Side-chain swaps in a minibinder for a HIT domain-containing protein

The target is a HIT domain-containing protein from Burkholderiales.

Target sequence: MIKSPNCPLCETDGGELVWMGDRARLILVEHDRFPGFCRIVWNDHVAELSDLDEGDQAWLMRLVARVERVVREVMTPDKVNLAAFGNMVPHLHWHIIPRYRWDTHFPEAIWAAPQRAADAVRVRELASRLPALRTALALVEAGDA

Starting binder sequence: DEDDEIDEAYYMVALRVLKRFKKEDSPDAKQLKKFAEDLIKAYKKGDKEGVAEYFSKLAKLISDLNSQ

A model of the two together, with the target as the first chain:
């Protein structure tokens, strides 16, 4: 396993660990406004998707799509946002974020300025699905384990 | 109906378990499928307490297997 000193994704799981595979892990992000926010974190310290060989690139993107499908089925979002930034933590990870037209930021990214107040009732209803989401995500096959 | 989405999410987990373990016959796989079947029966009866009970057992067993 390749690690880099002072990288928080090398030193910790990066959130609530749902699933640990040989190459990547799946994290639930605790977020008070975006229940169902997940990350797929590459286990080795690799900065960019294209640093992986082509087989690993394809495998990772298939895993992203499988996780997105589960998020869509359980959380019933209006859209899913997929992003790999890495400006703060240059360790390859994908954000998978269920989005709703009523959320605080729609149509903007969750890192932009909020567009409206939180709808606490709807957020609470979504949060009640998190046990189902966690369990469904735990069943996602990594593929060629 | 607001409650249908919450109950349906747990029913969908049971369906995923049955699909995932369809070809597996280990004692744990058999137990998971039994919990999933019981959850589905509870869901179809509108038995919210039964859904919660069987989901809890199913989730715990999955968690225990992933810890191995």
């Amino acid at each position: 396993m390749i690690k880099s000193p002072n990288c928080p994704l090398c030193e910790t799981d990066g959130g609530e660990l749902v699933w640990m595979g040989d190459r990547a892990r799946l994290i639930l992000v605790e977020h008070d406004r975006f229940p169902g926010f997940c990350r797929i974190v590459w286990n080795d310290h690799v900065a960019e998707l294209s640093d992986l060989d082509e087989g690993d690139q394809a495998w990772l993107m298939r895993l992203v799509a499988r996780v997105e499908r589960v998020v869509r089925e359980v959380m019933t979002p209006d859209k899913v946002n997929l992003a790999a930034f890495g400006n703060m933590v240059p360790h390859l990870h994908w954000h998978i974020i269920p989005r709703y037209r009523w959320d605080t930021h729609f149509p903007e990214a969750i890192w932009a300025a909020p567009q409206r107040a939180a709808d606490a009732v709807r957020v609470r209803e979504l949060a009640s699905r998190l046990p189902a989401l966690r369990t469904a995500l735990a069943l996602v096959e990594a593929g060629d384990a | 109906d607001e409650d249908d989405e919450i109950d349906e999410a747990y029913y969908m987990v049971a369906l995923r378990v049955l699909k995932r373990f369809k070809k597996e016959d280990s004692p744990d796989a058999k137990q998971l499928k039994k919990f999933a079947e019981d959850l589905i029966k509870a869901y179809k009866k509108g038995d919210k307490e039964g859904v919660a009970e069987y989901f809890s057992k199913l989730a715990k067993l999955i968690s225990d297997l992933n810890s191995q």

All structures and binding outcomes here were predicted by computation, and none was measured.

1. The first design made the swap M12->I in the binder's first helix, where methionine had no steady contact with the target. With this swap, the modelled complex seemed more tightly bound. I12 packed against the target's E73, probably because a compact, branched side chain could rest on the hydrocarbon part of the glutamate more steadily than flexible methionine. This design became the baseline.

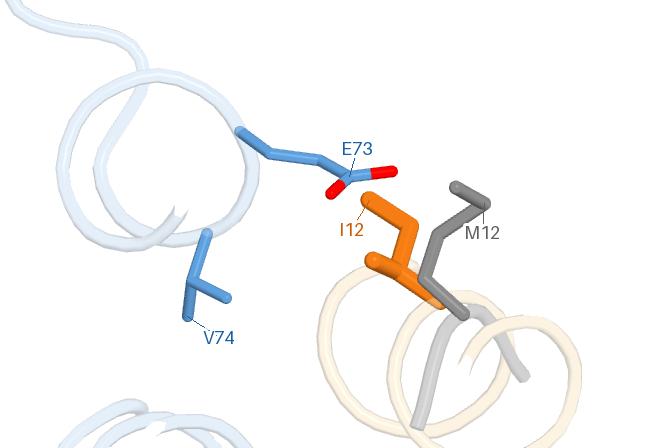
M12->I near the target's E73 and V74, with the old side chain gray, the new one orange and target residues blue. Here and below, any dashes link polar atoms that lie close in one sampled model; some don't hold up in repeat predictions, and the text doesn't count them.

2. R16->Q replaced a first-helix arginine that formed a salt bridge with the target's E73. Predicted binding went down. Glutamine still made a hydrogen bond to E73, but the binder's I12 lost its packing there. A neutral partner apparently held the glutamate less well than a positive one, and the baseline kept R16.

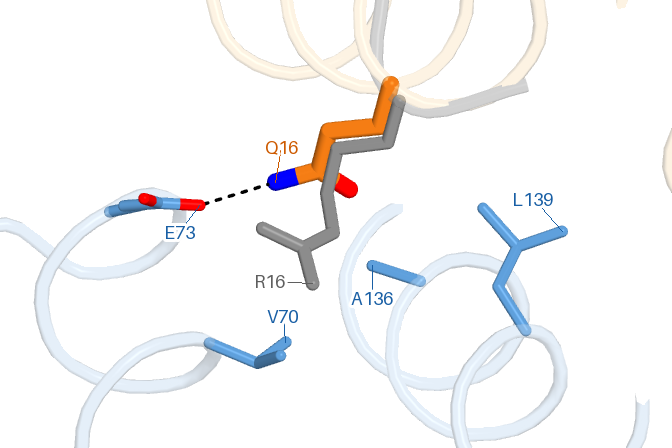
R16->Q with the target's V70, E73, A136 and L139.

3. I62->T changed a residue in the binder's third helix that packed against the target's L139. The swap yielded a binder predicted to be about equivalent to the baseline. Threonine touched both T135 and L139, suggesting that a smaller, more polar branched residue could do the same job. I62 stayed.

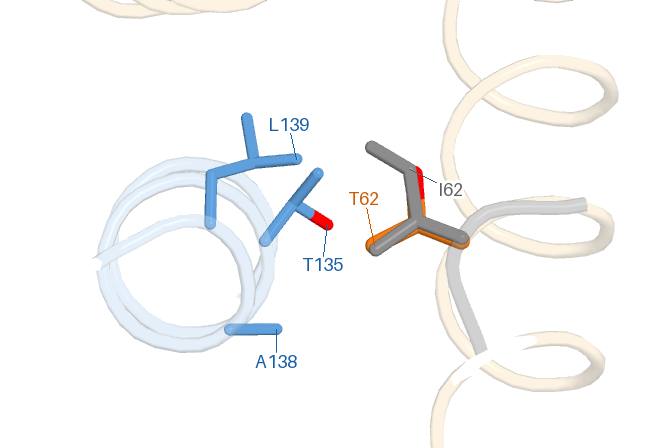
I62->T beside the target's T135, A138 and L139.

4. R16->Q/L58->K removed the salt bridge to the target's E73 and replaced a third-helix leucine that only grazed the target's T135. This variant was dropped, with far weaker predicted binding. It had no reliable bound arrangement from which to read contacts. Since R16->Q alone had cost less, the lysine probably added harm, perhaps by putting charge where the binder needed hydrophobic packing.

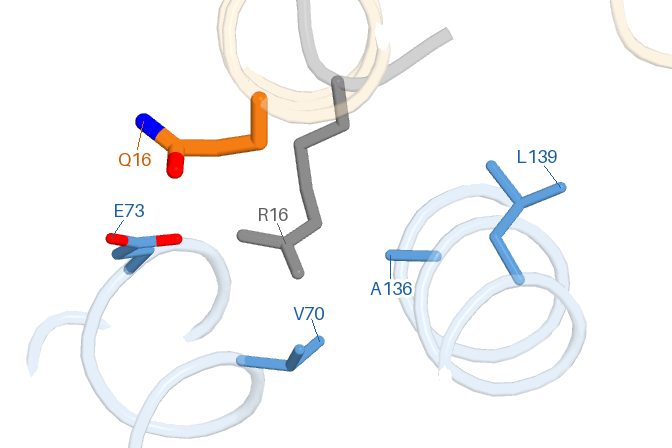
R16->Q, one swap of the pair, with the target's V70, E73, A136 and L139.

5. E8->R reversed the charge of a first-helix residue that had no lasting target contact. With it, the modelled complex seemed far more tightly bound. R8 formed hydrogen bonds to the backbone of the target's E73 and V74. The target's R129 also changed partners, leaving the binder's D7 and A9 for packing and a salt bridge with E5, while the binder's I6 met S128. Arginine's reach and ability to donate hydrogen bonds likely outweighed its closeness to the positive R129. This became the baseline.

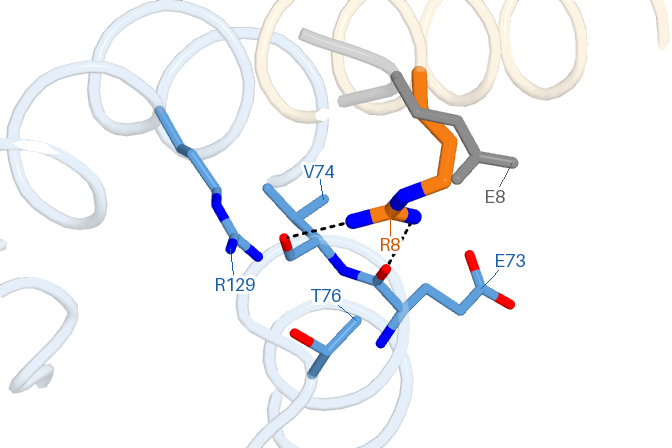
E8->R among the target's E73, V74, T76 and R129.

6. A9->G/R20->L altered two first-helix positions. A9 lightly touched the target's V74 and A132, while R20 packed against E141, in a target loop, and formed a salt bridge with it. Predicted binding fell sharply. L20 packed on L139 and G143 instead, and the binder's V13 gained A136, but E2 lost the target's E125 and E5 lost R129. Losing the charge pair and loosening the helix with glycine could both have contributed. Neither swap was kept.

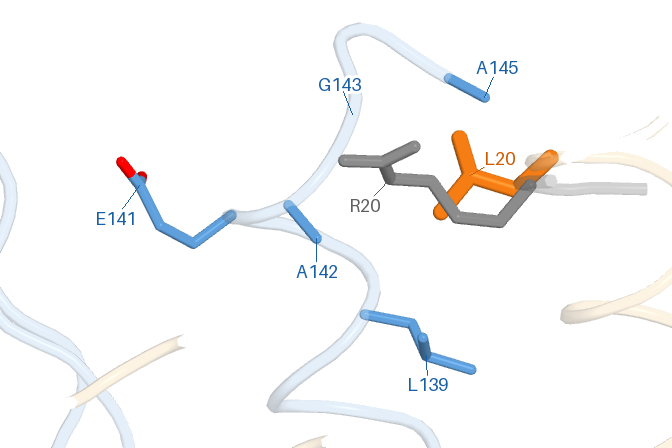
R20->L near the target's L139, E141 and G143.

7. N66->A shortened a residue near the end of the binder's third helix that brushed the target's V18 and A138. The resulting binder was predicted to match the baseline. Alanine made no steady contact, so the asparagine's light touch had probably contributed little. The baseline was unchanged.

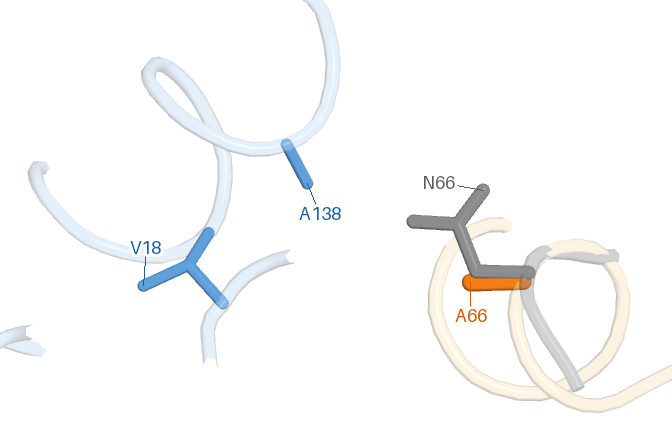
N66->A near the target's V18 and A138.

8. Y10->N removed a first-helix aromatic ring that packed against the target's A132. The variant brought no real gain or loss in predicted binding. Asparagine hardly reached A132, which suggested that the ring's contact was dispensable. Y10 was retained.

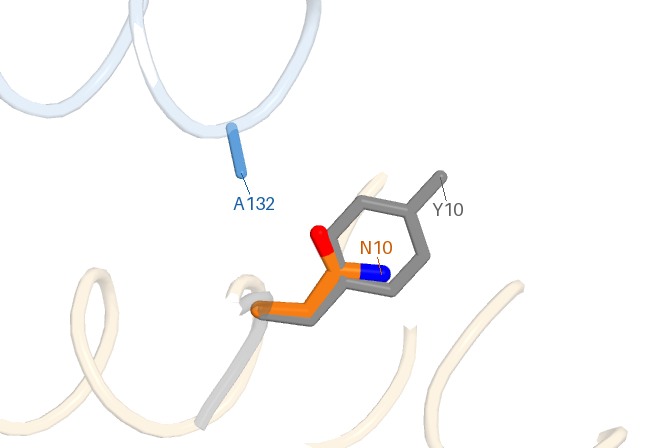
Y10->N opposite the target's A132.

9. E2->L/E5->F made the start of the first helix more hydrophobic. E2 had packed against the target's E125, and E5 had packed against R129 and formed a salt bridge with it. With these swaps, the modelled complex seemed more loosely bound. L2 still touched E125, while F5 packed on E125, L126 and R129 and made a backbone hydrogen bond with R129. However, the salt bridge was gone, as were the hydrogen bonds from the binder's R8. Extra packing apparently could not replace those polar interactions, and the pair was set aside.

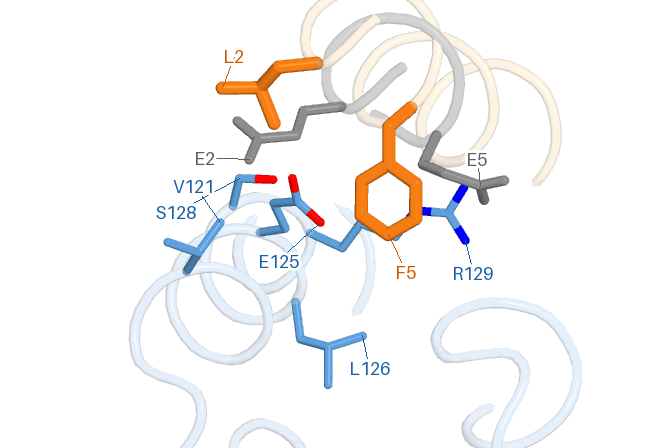
E2->L/E5->F with the target's E125, L126 and R129.

10. A9->G alone removed the methyl group that lightly touched the target's V74 and A132. Predicted binding went down. As in design 6, the binder's E2 and E5 lost their contacts with E125 and R129, so R20->L was not needed for those losses. Glycine may have made the start of the helix too flexible to hold them. The steeper fall in design 6 suggested a separate cost for losing R20. A9 stayed.

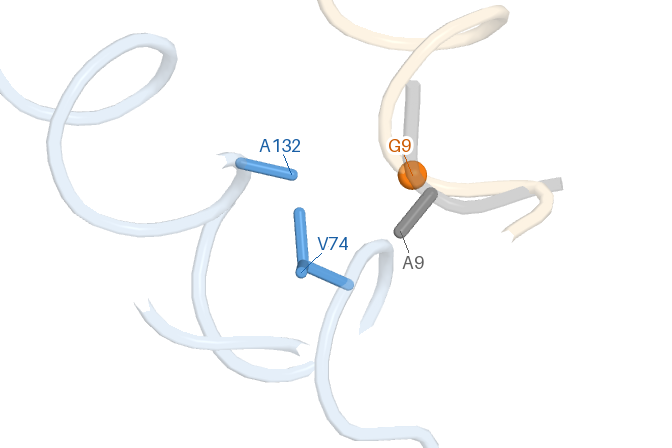
A9->G near the target's V74 and A132.

11. E2->Q neutralized the binder glutamate that packed against the target's E125. It yielded a binder with about the baseline's predicted strength. Glutamine kept the contact, and removing a possible repulsion made no evident difference, perhaps because this end of the helix was exposed to water. The swap was not carried forward.

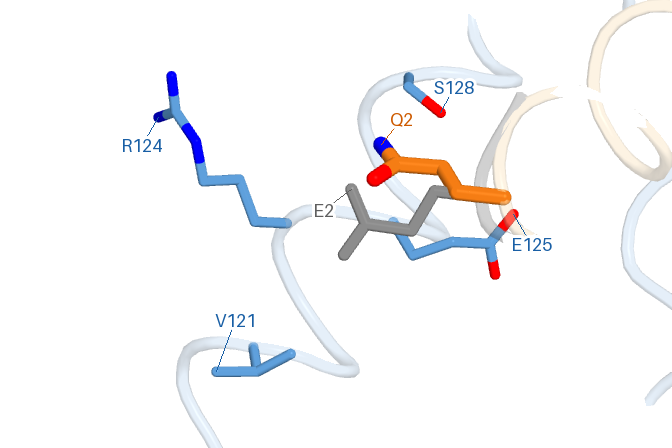
E2->Q with the target's V121, R124, E125 and S128.

12. V17->M lengthened a first-helix residue that only just reached the target's L139. This variant was dropped for weaker predicted binding. Methionine packed against L139, so the contacts alone did not explain the decline. One possibility was that its extra bulk kept neighboring residues from settling comfortably.

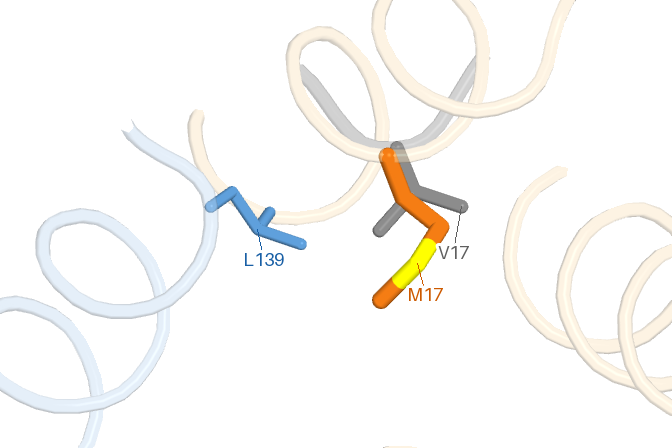
V17->M beside the target's L139.

13. I6->V/V17->A trimmed two first-helix side chains, of which I6 packed against the target's S128 and V17 grazed L139. With both swaps, the modelled complex seemed more tightly bound. V6 and A17 kept those contacts, and new packing appeared elsewhere: the binder's V13 on A136, R20 on L139 and A59 on T135. Smaller side chains may have let the helices sit closer to the target, although neither swap was tested alone. The pair entered the baseline.

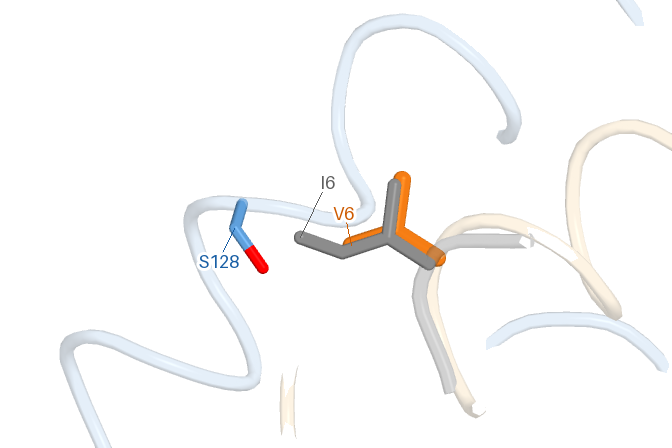
I6->V, one swap of the pair, beside the target's S128.

14. I12->V/V13->K changed neighbors in the middle of the first helix. I12 packed against the target's E73, and V13 against A132, T135 and A136. Predicted binding dropped steeply, and no dependable bound structure emerged. A long, charged lysine probably suited the snug, largely nonpolar site of V13 poorly, though the shorter residue at 12 could have shared the blame. The baseline stood.

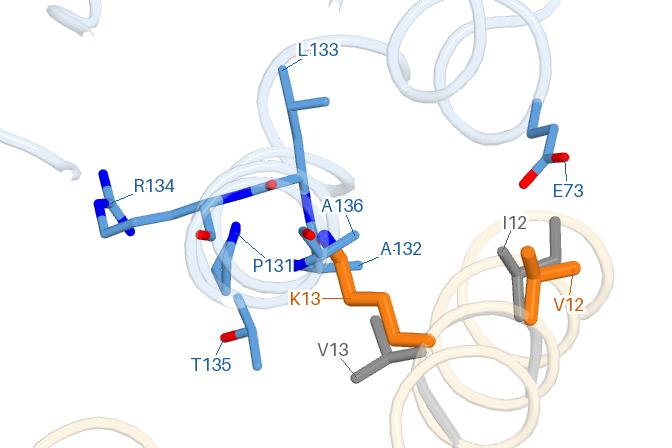
I12->V/V13->K laid onto the baseline's pose, with the target's E73, A132, T135 and A136.

15. E2->Y/I12->H put rings in place of the binder residues that packed against the target's E125 and E73, respectively. The pair yielded a binder predicted to be looser. Y2 touched V121 as well as E125, but H12 made only faint contact with E73. Weaker packing at 12 was a plausible cause, though this design alone could not separate the swaps. Both were discarded.

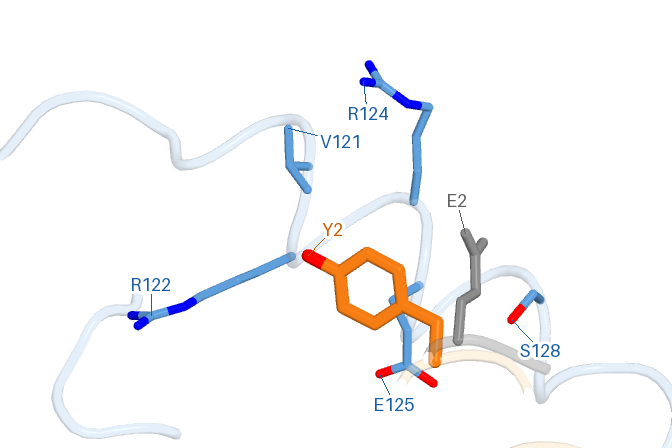
E2->Y, one swap of the pair, near the target's V121 and E125.

16. E2->Y alone again replaced the glutamate resting on the target's E125, this time leaving I12 in place. The variant showed no appreciable gain or loss in predicted binding. Tyrosine packed on V121 and E125 and formed a hydrogen bond to the V121 backbone, without evident benefit. This pointed to I12->H as the likely liability in design 15. E2 stayed.

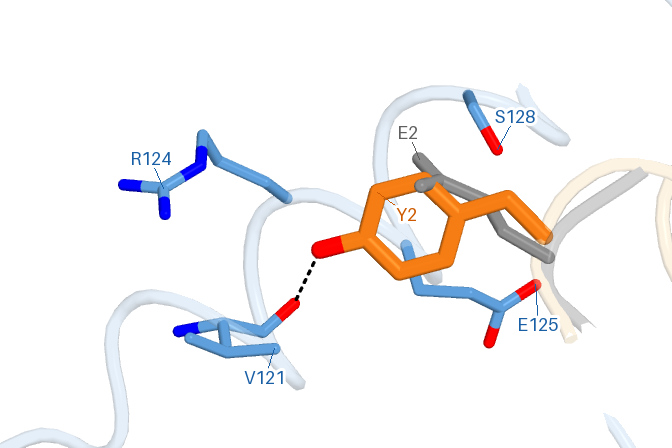
E2->Y with the target's V121, R124, E125 and S128.

17. Y10->N was tried again, now on the baseline carrying V6 and A17, where tyrosine still packed against the target's A132. The modelled complex seemed just as tightly bound. Asparagine again made only a glancing contact, supporting the inference that position 10 carried little of the interface. The baseline was left as it was.

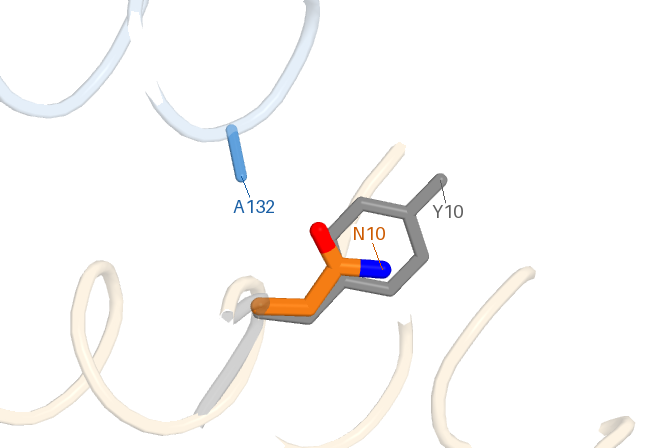
Y10->N facing the target's A132.

18. Y10->W/A17->W enlarged the binder residues that packed on the target's A132 and brushed L139, respectively. Predicted binding went far down. W10 packed on P131, A132 and T135, and W17 on L139. Meanwhile, the binder's R8 lost its hydrogen bond to V74, R20 lost L139 and F55 lost P131. The large rings probably displaced useful contacts. Crowding at 17 would fit the methionine result, but either tryptophan could have contributed, and neither was kept.

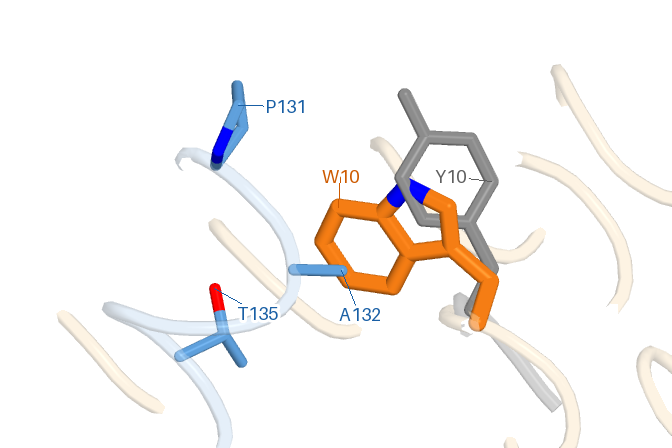
Y10->W, one swap of the pair, with the target's P131, A132 and T135.

The best design overall was design 13, which carried I6->V/E8->R/M12->I/V17->A. It had a confidently modelled interface and was predicted to bind far better than the starting binder.

Final binder sequence: DEDDEVDRAYYIVALRALKRFKKEDSPDAKQLKKFAEDLIKAYKKGDKEGVAEYFSKLAKLISDLNSQ

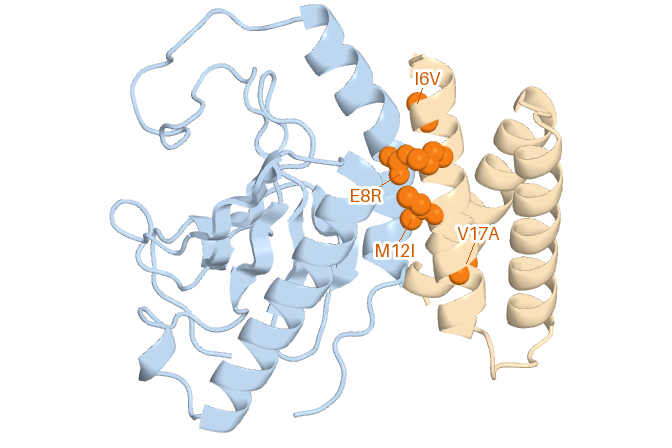
The final complex, with the target pale blue, the binder pale orange and the side chains that differ from the start as orange spheres.

For this target, the predictions favored a first helix held by well-placed charged residues. On the binder, these were R8 for the backbone of the target's E73 and V74, R16 for E73 and, on evidence from paired swaps, E5 for R129 and R20 for E141. Between them, the predictions favored compact nonpolar side chains: isoleucine at 12 against E73, valine at 13 against A132, T135 and A136, and alanine at 9. Valine at 6 and alanine at 17 were favored as a pair. The third helix covered the target's P131 to L139 stretch through F55, A59 and I62, of which only 62 was varied, and it tolerated threonine.

Binder positions 2, 10 and 66 accepted some swaps with little predicted effect. The predictions argued against glycine at 9, histidine at 12, bulk at 17 and giving up the salt bridges at 5, 16 or 20. Less directly, they argued against lysine at 13 or 58. Added packing was no guarantee of better predicted binding, especially when it came at the expense of the polar contacts.